A glutamate on one of the target's helices sits in the midst of the binding site, where a serine and an arginine from the binder both reach for its carboxylate. The target is a bacterial VOC domain-containing protein, or possibly one domain of it, and the binder is a nanobody.

Target sequence: MKVIGIDHVQLAMPHGGEYEAREFFVDVLGMEEIRKPAHLAINGGCWFTSGNAHIHCGVEHDFMPAQRAHPALLVDDLPSLVTKLEENGYPFTPGKPLDGYRRGDVSDPFGNRIELMQKV

Starting nanobody: QVQLVESGGALVQPGGSLRLSCAASGFTFPIFSMRWYRQAPGKEREWVAGMRVANGRTSYEDSVKGRFTISRDDARNTVYLQMNSLKPEDTAVYYCNVISKRNYWGQGTQVTVSS

The two are predicted to dock like this:
């Protein structure tokens, strides 16, 4: 018996953060929002997908942005995405070298750390 | 020492206007978002409006769209809520909320809309 993959990653956001999450994950990162089942939608939040990547943004009443915990998202063209991030007010911090990748970090609208990586 | 100081709450007649201010000071970590919430008696605190600091994008709860406007003074980390066409249903304590290293809250300012 073994773990065979990641189904999704849950991120926290403050109550009422859905517009800001959509701006970041859909408009800037190029993901698509998918509809939550109606019985889950009553709790707020929003779900995003792109290929095999699934991000769930959930409301947390005493929200604090995570300081170290983060997803690492694979992207197809990191230099171009970095330009788009910076044009939209999301500063990018280049990461330490990792063989076979370009990478670095951005903060989502709520201060959560998001790592972005491109396989090279 | 982080401080959030709200001001501008008052008693006003229906149809009137108020401008709320929230001055944010003492932040040594970036501010990501500045927001307004309100809490009517016997109800849960609800989100009203928000602004992303980095690009100035705004968003509003449906019942206040077109009546309320969030804005800021970039130089001073001060956020405003201009409230027009006020209704008795807008009566609440209004809270400033700032997202930075932590989720910070002000002490609130009372808005009362009554004849």
């Amino acid at each position: 018996m073994k773990v065979i993959g990641i189904d999704h990653v849950q991120l926290a956001m403050p109550h009422g953060g859905e517009y800001e999450a959509r701006e970041f994950f859909v408009d800037v990162l190029g993901m698509e929002e998918i509809r939550k089942p109606a019985h889950l939608a009553i709790n707020g939040g929003c779900w995003f997908t792109s290929g095999n990547a699934h991000i769930h943004c959930g409301v947390e009443h005493d929200f604090m942005p995570a300081q170290r915990a983060h997803p690492a998202l694979l992207v197809d063209d990191l230099p171009s995405l970095v330009t788009k991030l910076e044009e939209n007010g999301y500063p990018f911090t280049p990461g330490k070298p990792l063989d076979g990748y370009r990478r670095g970090d951005v903060s989502d609208p709520f201060g959560n750390r998001i790592e972005l990586m491109q396989k090279v | 020492q982080v401080q959030l100081v709200e001001s501008g709450g008052a008693l006003v007649q229906p149809g009137g206007s108020l401008r709320l201010s929230c001055a944010a000071s003492g932040f040594t970590f970036p501010i990501f978002s500045m927001r307004w919430y309100r809490q009517a008696p016997g109800k849960e605190r609800e989100w009203v409006a928000g602004m992303r600091v980095a690009n100035g994008r705004t968003s509003y709860e449906d019942s206040v769209k077109g009546r309320f406007t969030i804005s800021r003074d970039d130089a001073r980390n001060t956020v405003y809520l201009q409230m027009n066409s006020l209704k008795p249903e807008d009566t609440a304590v209004y809270y400033c909320n700032v997202i930075s290293k932590r989720n910070y809250w002000g002490q609130g300012t009372q808005v009362t809309v009554s004849s």

Residues are numbered sequentially along each chain, not by an antibody scheme. That glutamate is the target's E20, and its partners are the binder's S33 and R35 in CDR1. The structures here are models, and every verdict on binding is a prediction drawn from them, not a measurement. Each mutant is built on and compared with the working design, the best so far, which at first is the starting nanobody.

Q: The binder's R52, in CDR2, lies against the target's Y90 and hydrogen-bonds to it. What does R52->S do?

A: The predicted effect is negative, and the mutant cannot be placed reliably on the target. Serine can hydrogen-bond, but it is probably too short to cover the surface that arginine reaches.

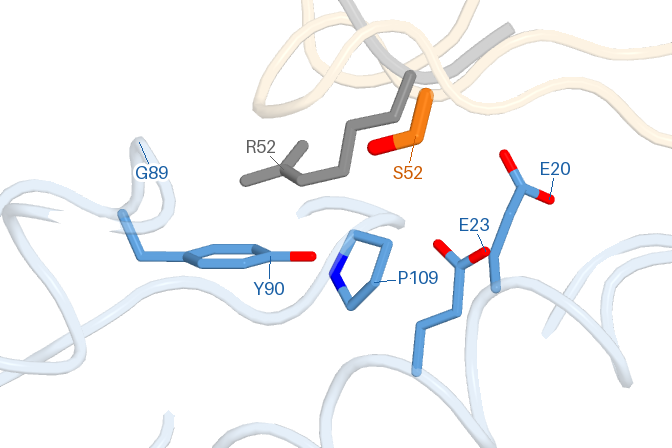
R52->S near the target's E20, E23, Y90 and P109, with the old side chain gray, the new one orange and target residues blue. Dashes in these pictures mark polar contacts in a single prediction; the text goes by what most predictions agree on, which may be fewer bonds.

Q: The binder's S33 hydrogen-bonds to the target's E20. How does S33->D fare?

A: It has a negative predicted effect, with no dependable binding geometry. Aspartate replaces a hydrogen-bond donor with a carboxylate, which would likely repel E20.

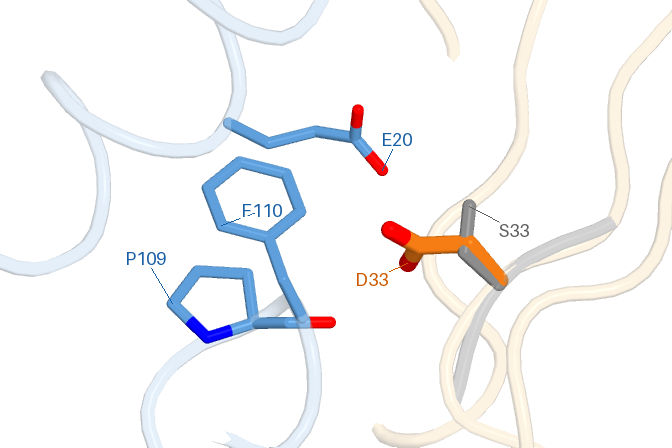
S33->D beside the target's E20, P109 and F110.

Q: The binder's R52 contacts the target's Y90, while K101 in CDR3 only grazes the target's P65. What about R52->K with K101->N?

A: For this pair the predicted effect is negative, and the placement is uncertain. Keeping a positive charge at 52 is not enough here, though either edit could be responsible.

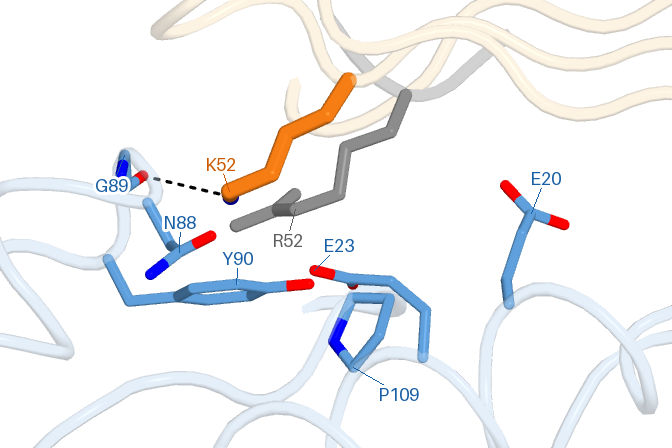
R52->K among the target's E20, E23, Y90 and P109.

Q: What if S33->G and R52->Y replace the binder residues that hydrogen-bond to the target's E20 and Y90, respectively?

A: The prediction is again negative, without a trustworthy model of the complex. Glycine has no hydroxyl for E20, and a rigid ring may not fit where arginine bends, but the two effects cannot be separated.

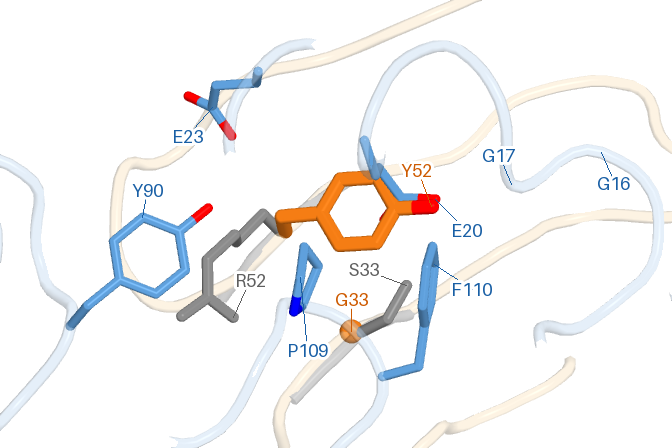
R52->Y and S33->G with the target's E20, E23, Y90 and P109.

Q: In CDR2, the binder's R57 rests against the target's Y19 and E23 and forms a salt bridge with E23. What comes of R57->Y?

A: A negative effect is predicted, and no convincing placement emerges. Tyrosine might stack with Y19, but it cannot form the salt bridge, which is the likely cost.

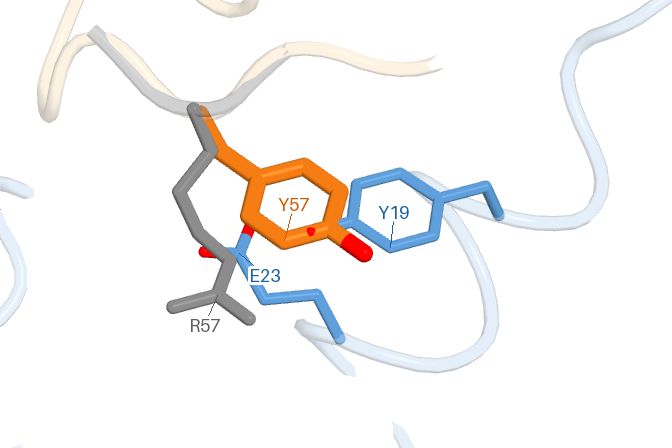
R57->Y next to the target's Y19 and E23.

Q: How does R52->M compare with the binder's arginine, which touches and hydrogen-bonds to the target's Y90?

A: The predicted effect is positive, and this mutant becomes the working design. M52 gives up the hydrogen bond and nestles against the target's E20, E23 and P109. A flexible, nonpolar chain plausibly suits the proline ring and the carbon stems of the glutamates, without having a charge to bury.

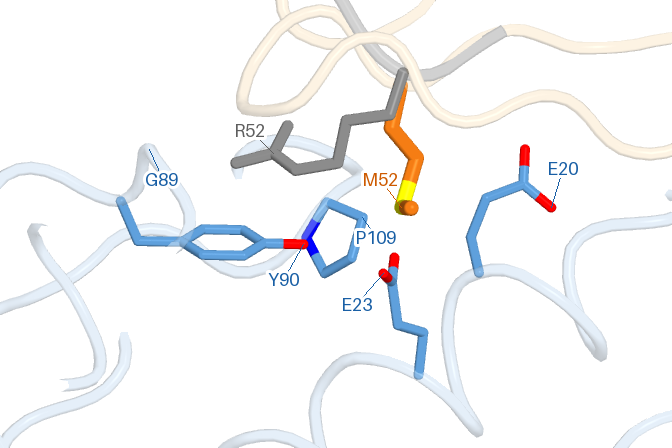
R52->M with the target's E20, E23, Y90 and P109.

Q: The binder's F32, in CDR1, now touches the target's S107, F110 and G111, and S59 in CDR2 touches the target's Y19. What follows from F32->L with S59->R?

A: Together they have a negative predicted effect. L32 keeps only F110, R59 forms a salt bridge with the target's D27, and the nanobody shifts. Some contacts appear elsewhere, but the binder's R35 and Y37 lose their hydrogen bonds to the backbone of the target's H15. The gains apparently do not repay what is lost.

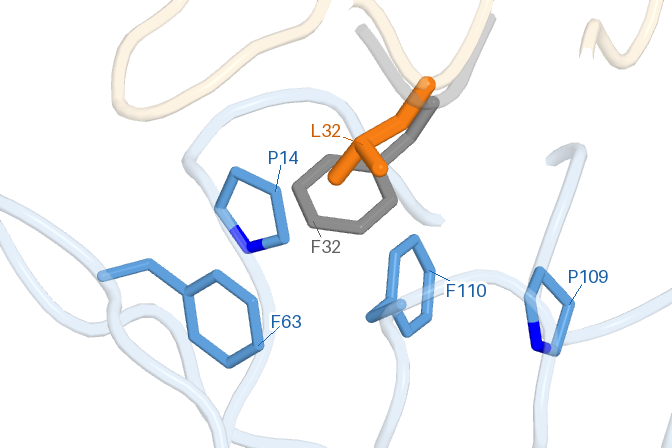
F32->L near the target's P14, F63, P109 and F110.

Q: The binder's A54, in CDR2, sits against the target's Y90. What happens with A54->G?

A: The predicted effect is strongly negative, and the model finds no reliable fit. Glycine removes the methyl group that meets Y90 and may also loosen the loop.

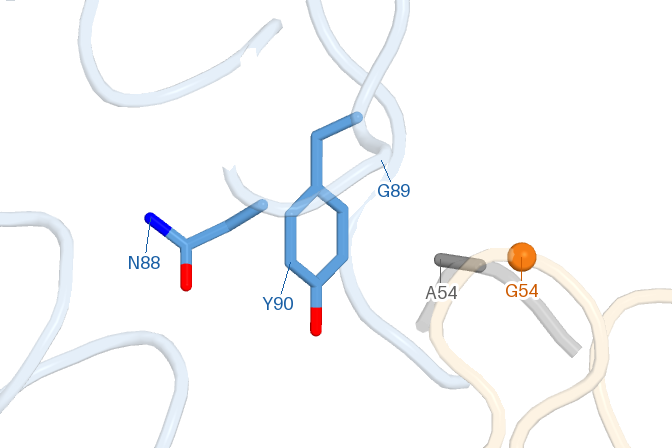
A54->G beside the target's N88, G89 and Y90.

Q: With the binder's F32 on the target's S107, F110 and G111, and S59 on the target's Y19, what do F32->Y and S59->F bring?

A: Their predicted effect is positive, and both join the working design. Y32 keeps the same partners, while F59 covers the target's E20 as well as Y19. Retaining a ring at 32 and adding one at 59 probably buries more surface, though neither edit is tested alone.

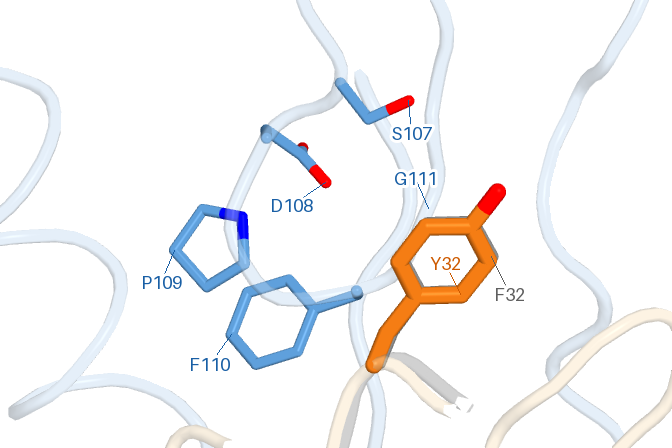
F32->Y along the target's S107, P109, F110 and G111.

Q: The binder's R57 still leans on the target's E23 and forms a salt bridge with it. What is the result of R57->E?

A: A large negative effect is predicted, with no credible placement. Reversing the charge likely turns attraction to E23 into repulsion. Together with the tyrosine mutant, this suggests that position 57 needs a positive charge.

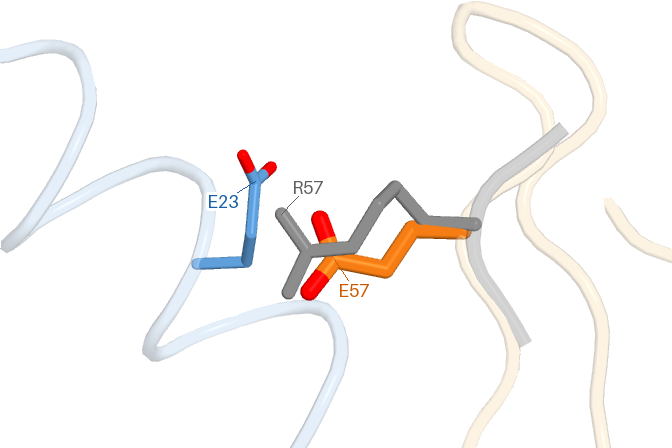
R57->E facing the target's E23.

Q: The binder's F59 covers the target's Y19 and E20, and I99 in CDR3 fits among the target's P14, F63, P65 and F110. How do F59->V and I99->Y fare?

A: The predicted effect is sharply negative, and the binding geometry is unresolved. Valine may be too small to replace the ring, tyrosine may crowd the nonpolar pocket, or both.

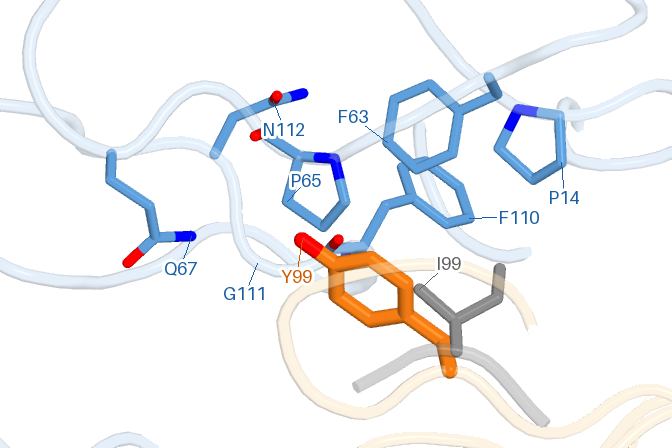
I99->Y among the target's P14, F63, P65 and F110.

Q: The binder's R35 touches the target's P14, hydrogen-bonds to the H15 and G16 backbone and forms a salt bridge with E20. What if R35->K accompanies I99->Y, at the residue in the target's P14, F63, P65 and F110 pocket?

A: This too is predicted to be strongly negative, with no dependable model of the complex. Lysine keeps the charge but cannot spread hydrogen bonds as widely as arginine. Both mutants with Y99 do badly, however, so the lysine's share is unknown.

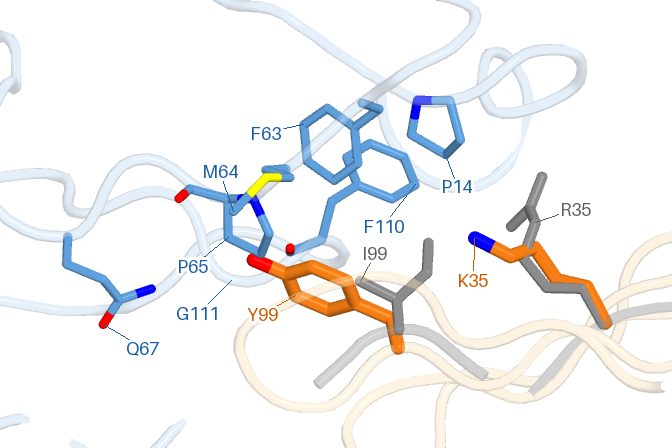
I99->Y and R35->K with the target's P14, F63, P65 and F110.

Q: The binder's S33 now just brushes the target's E20 and P109, N55 in CDR2 hydrogen-bonds to the target's E23 and N88 backbone, and R57 pairs with E23. What do S33->T, N55->R and R57->K do?

A: The predicted effect comes out positive, and all three enter the working design. T33 hydrogen-bonds to E20 and rests against it, R55 lies along N88 and bonds to the backbone of the target's E87, and K57 preserves the salt bridge. The binder's Y32 trades the target's F110 and G111 for P91, and R35 trades the H15 backbone for that of P109. A firmer hold on E20 and a longer reach at 55 may both help, but no edit can be credited alone.

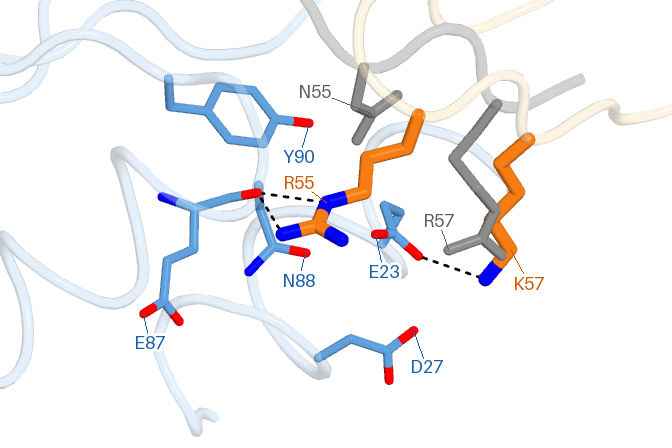
N55->R and R57->K near the target's E23, E87 and N88.

Q: The binder's Y32 touches the target's P91 and S107, K57 pairs with the target's E23, and R102 in CDR3 skims the target's M64 and P65. What about Y32->I, K57->R and R102->D?

A: Here the predicted effect is heavily negative. I32 touches the target's Y90 instead, R57 keeps the salt bridge, and D102 stays peripheral. The binder's T33 loses its hydrogen bond to the target's E20, and framework residues Y37 and E46 no longer rest on the target's H15. Since arginine serves at 57 in earlier designs, the lost ring or the new acid is the likelier cause.

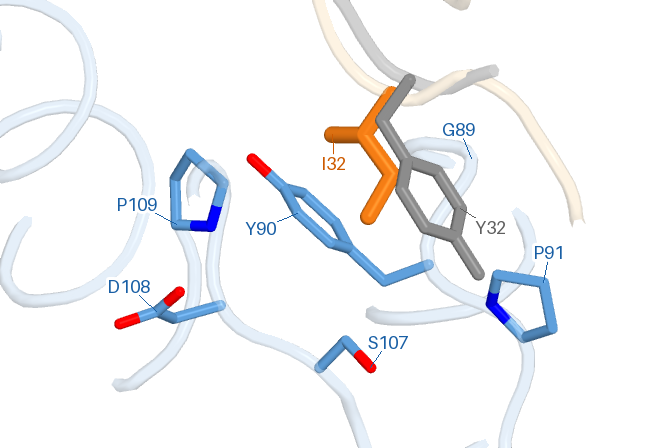
Y32->I with the target's Y90, P91 and S107.

Q: The binder's M52 lies against the target's E23 and Y90, V53 has no lasting contact, and R55 engages the target's E87 and N88. What comes of M52->Y, V53->A and R55->N?

A: The mutant carries a large negative predicted effect. Y52 meets the target's Y90 and P109, A53 makes no stable contact, and N55 bonds to the N88 backbone and touches G89. The nanobody shifts and its T33 leaves the target's E20, perhaps displaced by the bulkier ring.

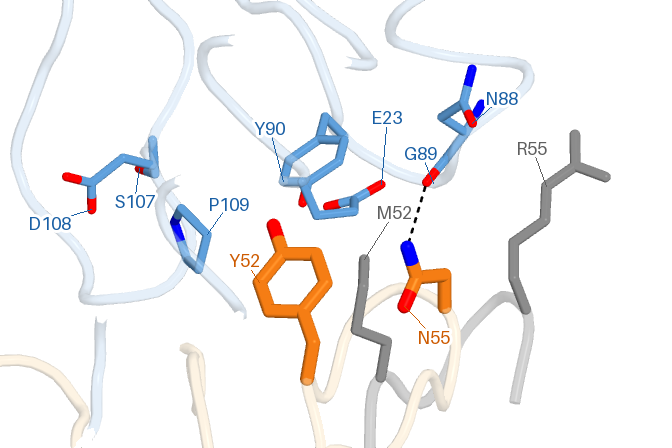
M52->Y and R55->N near the target's E23, N88, Y90 and P109.

Q: The binder's M34, in CDR1, makes no stable target contact. What if M34->L joins M52->Y and R55->N, which replace the partners of the target's E23 and Y90 and of its E87 and N88?

A: Once more the predicted effect is strongly negative, this time without a reliable placement. Residue 34 usually points into a nanobody's core, so any influence is probably indirect. There are no contacts to say which edit matters.

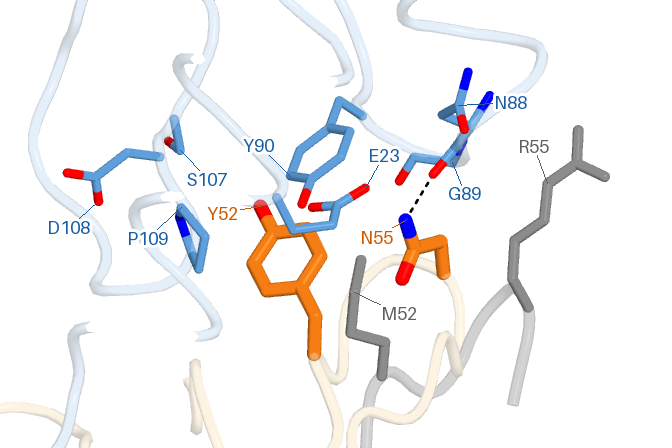
M52->Y and R55->N with the target's E23, N88, G89 and Y90.

Q: What do M34->L and M52->Y do on their own, changing a binder residue with no regular contact and the one against the target's E23 and Y90?

A: The predicted effect remains very negative, even with the binder's R55 kept. L34 stays out of contact, while Y52 touches the target's Y90, S107 and P109 and bonds to the S107 backbone. The nanobody shifts, its T33 loses the target's E20, and its R35 loses the P109 backbone. The ring seems to make its contacts at its neighbors' expense.

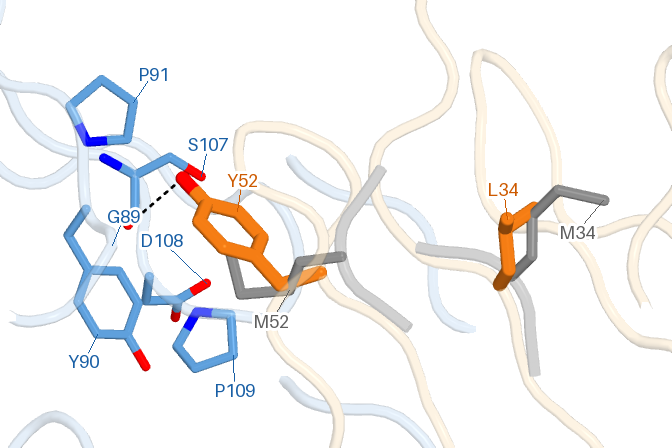
M52->Y and M34->L, shown with the target's Y90, S107 and P109.

Q: How does M52->Y, at the binder residue touching the target's E23 and Y90, fare with V53->A, at a neighbor with no regular contact?

A: The effect is predicted to be large and negative. A53 remains off the target, and Y52 lies against the target's E20 and E23 and bonds to the E20 backbone. The binder's T33 again loses E20, and its Y32 loses the target's P91. Tyrosine at 52 is never tested alone, but every mutant carrying it fares worse, which suggests that the ring disturbs the fit around E20.

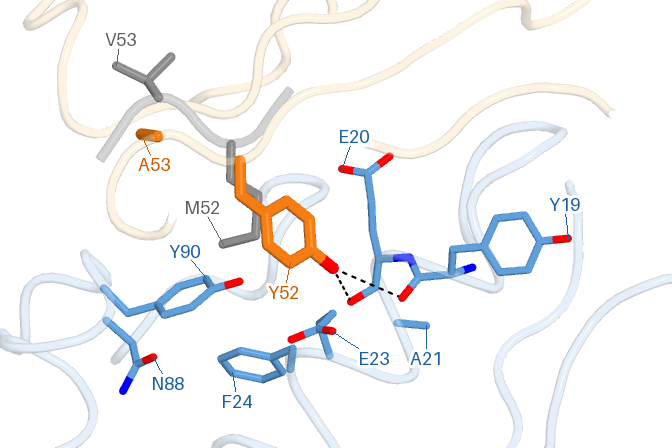
M52->Y and V53->A, shown with the target's E20, E23 and Y90.

The best design overall is the one reached with S33->T, N55->R and R57->K, which also carries R52->M, F32->Y and S59->F. Its modeled interface is confident, and it is predicted to bind far better than the starting nanobody.

Final nanobody: QVQLVESGGALVQPGGSLRLSCAASGFTFPIYTMRWYRQAPGKEREWVAGMMVARGKTFYEDSVKGRFTISRDDARNTVYLQMNSLKPEDTAVYYCNVISKRNYWGQGTQVTVSS

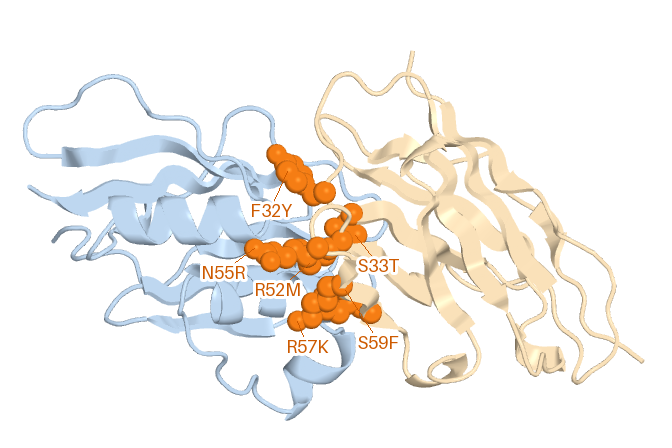
The whole final complex, with the target pale blue, the binder pale orange and the side chains that differ from the start as orange spheres.

On this target, the predictions favor a binder that complements the acidic helix bearing E20 and E23. That means a small hydroxyl side chain at binder position 33 and arginine at 35 for E20, and lysine or arginine at 57 for E23. They favor flexible, nonpolar methionine at 52 between the target's E23 and Y90, and keeping alanine at 54.

With less certainty, because these positions change only in combination, they favor aromatic rings at binder position 32, near the target's P91 and S107, and at 59, over its Y19. The same caution applies to arginine at 55, reaching the target's E87 and N88, and isoleucine at 99, in the pocket of its P14, F63, P65 and F110. The binder's framework residues Y37, E46 and W47 complete the modeled interface around the target's H15.

The predictions disfavor acids at binder positions 33 and 57, an uncharged ring at 57, serine at 52, glycine at 54, and probably tyrosine at 52 or 99. New contacts are not expected to pay when they come at the cost of the hold on the target's E20 or H15.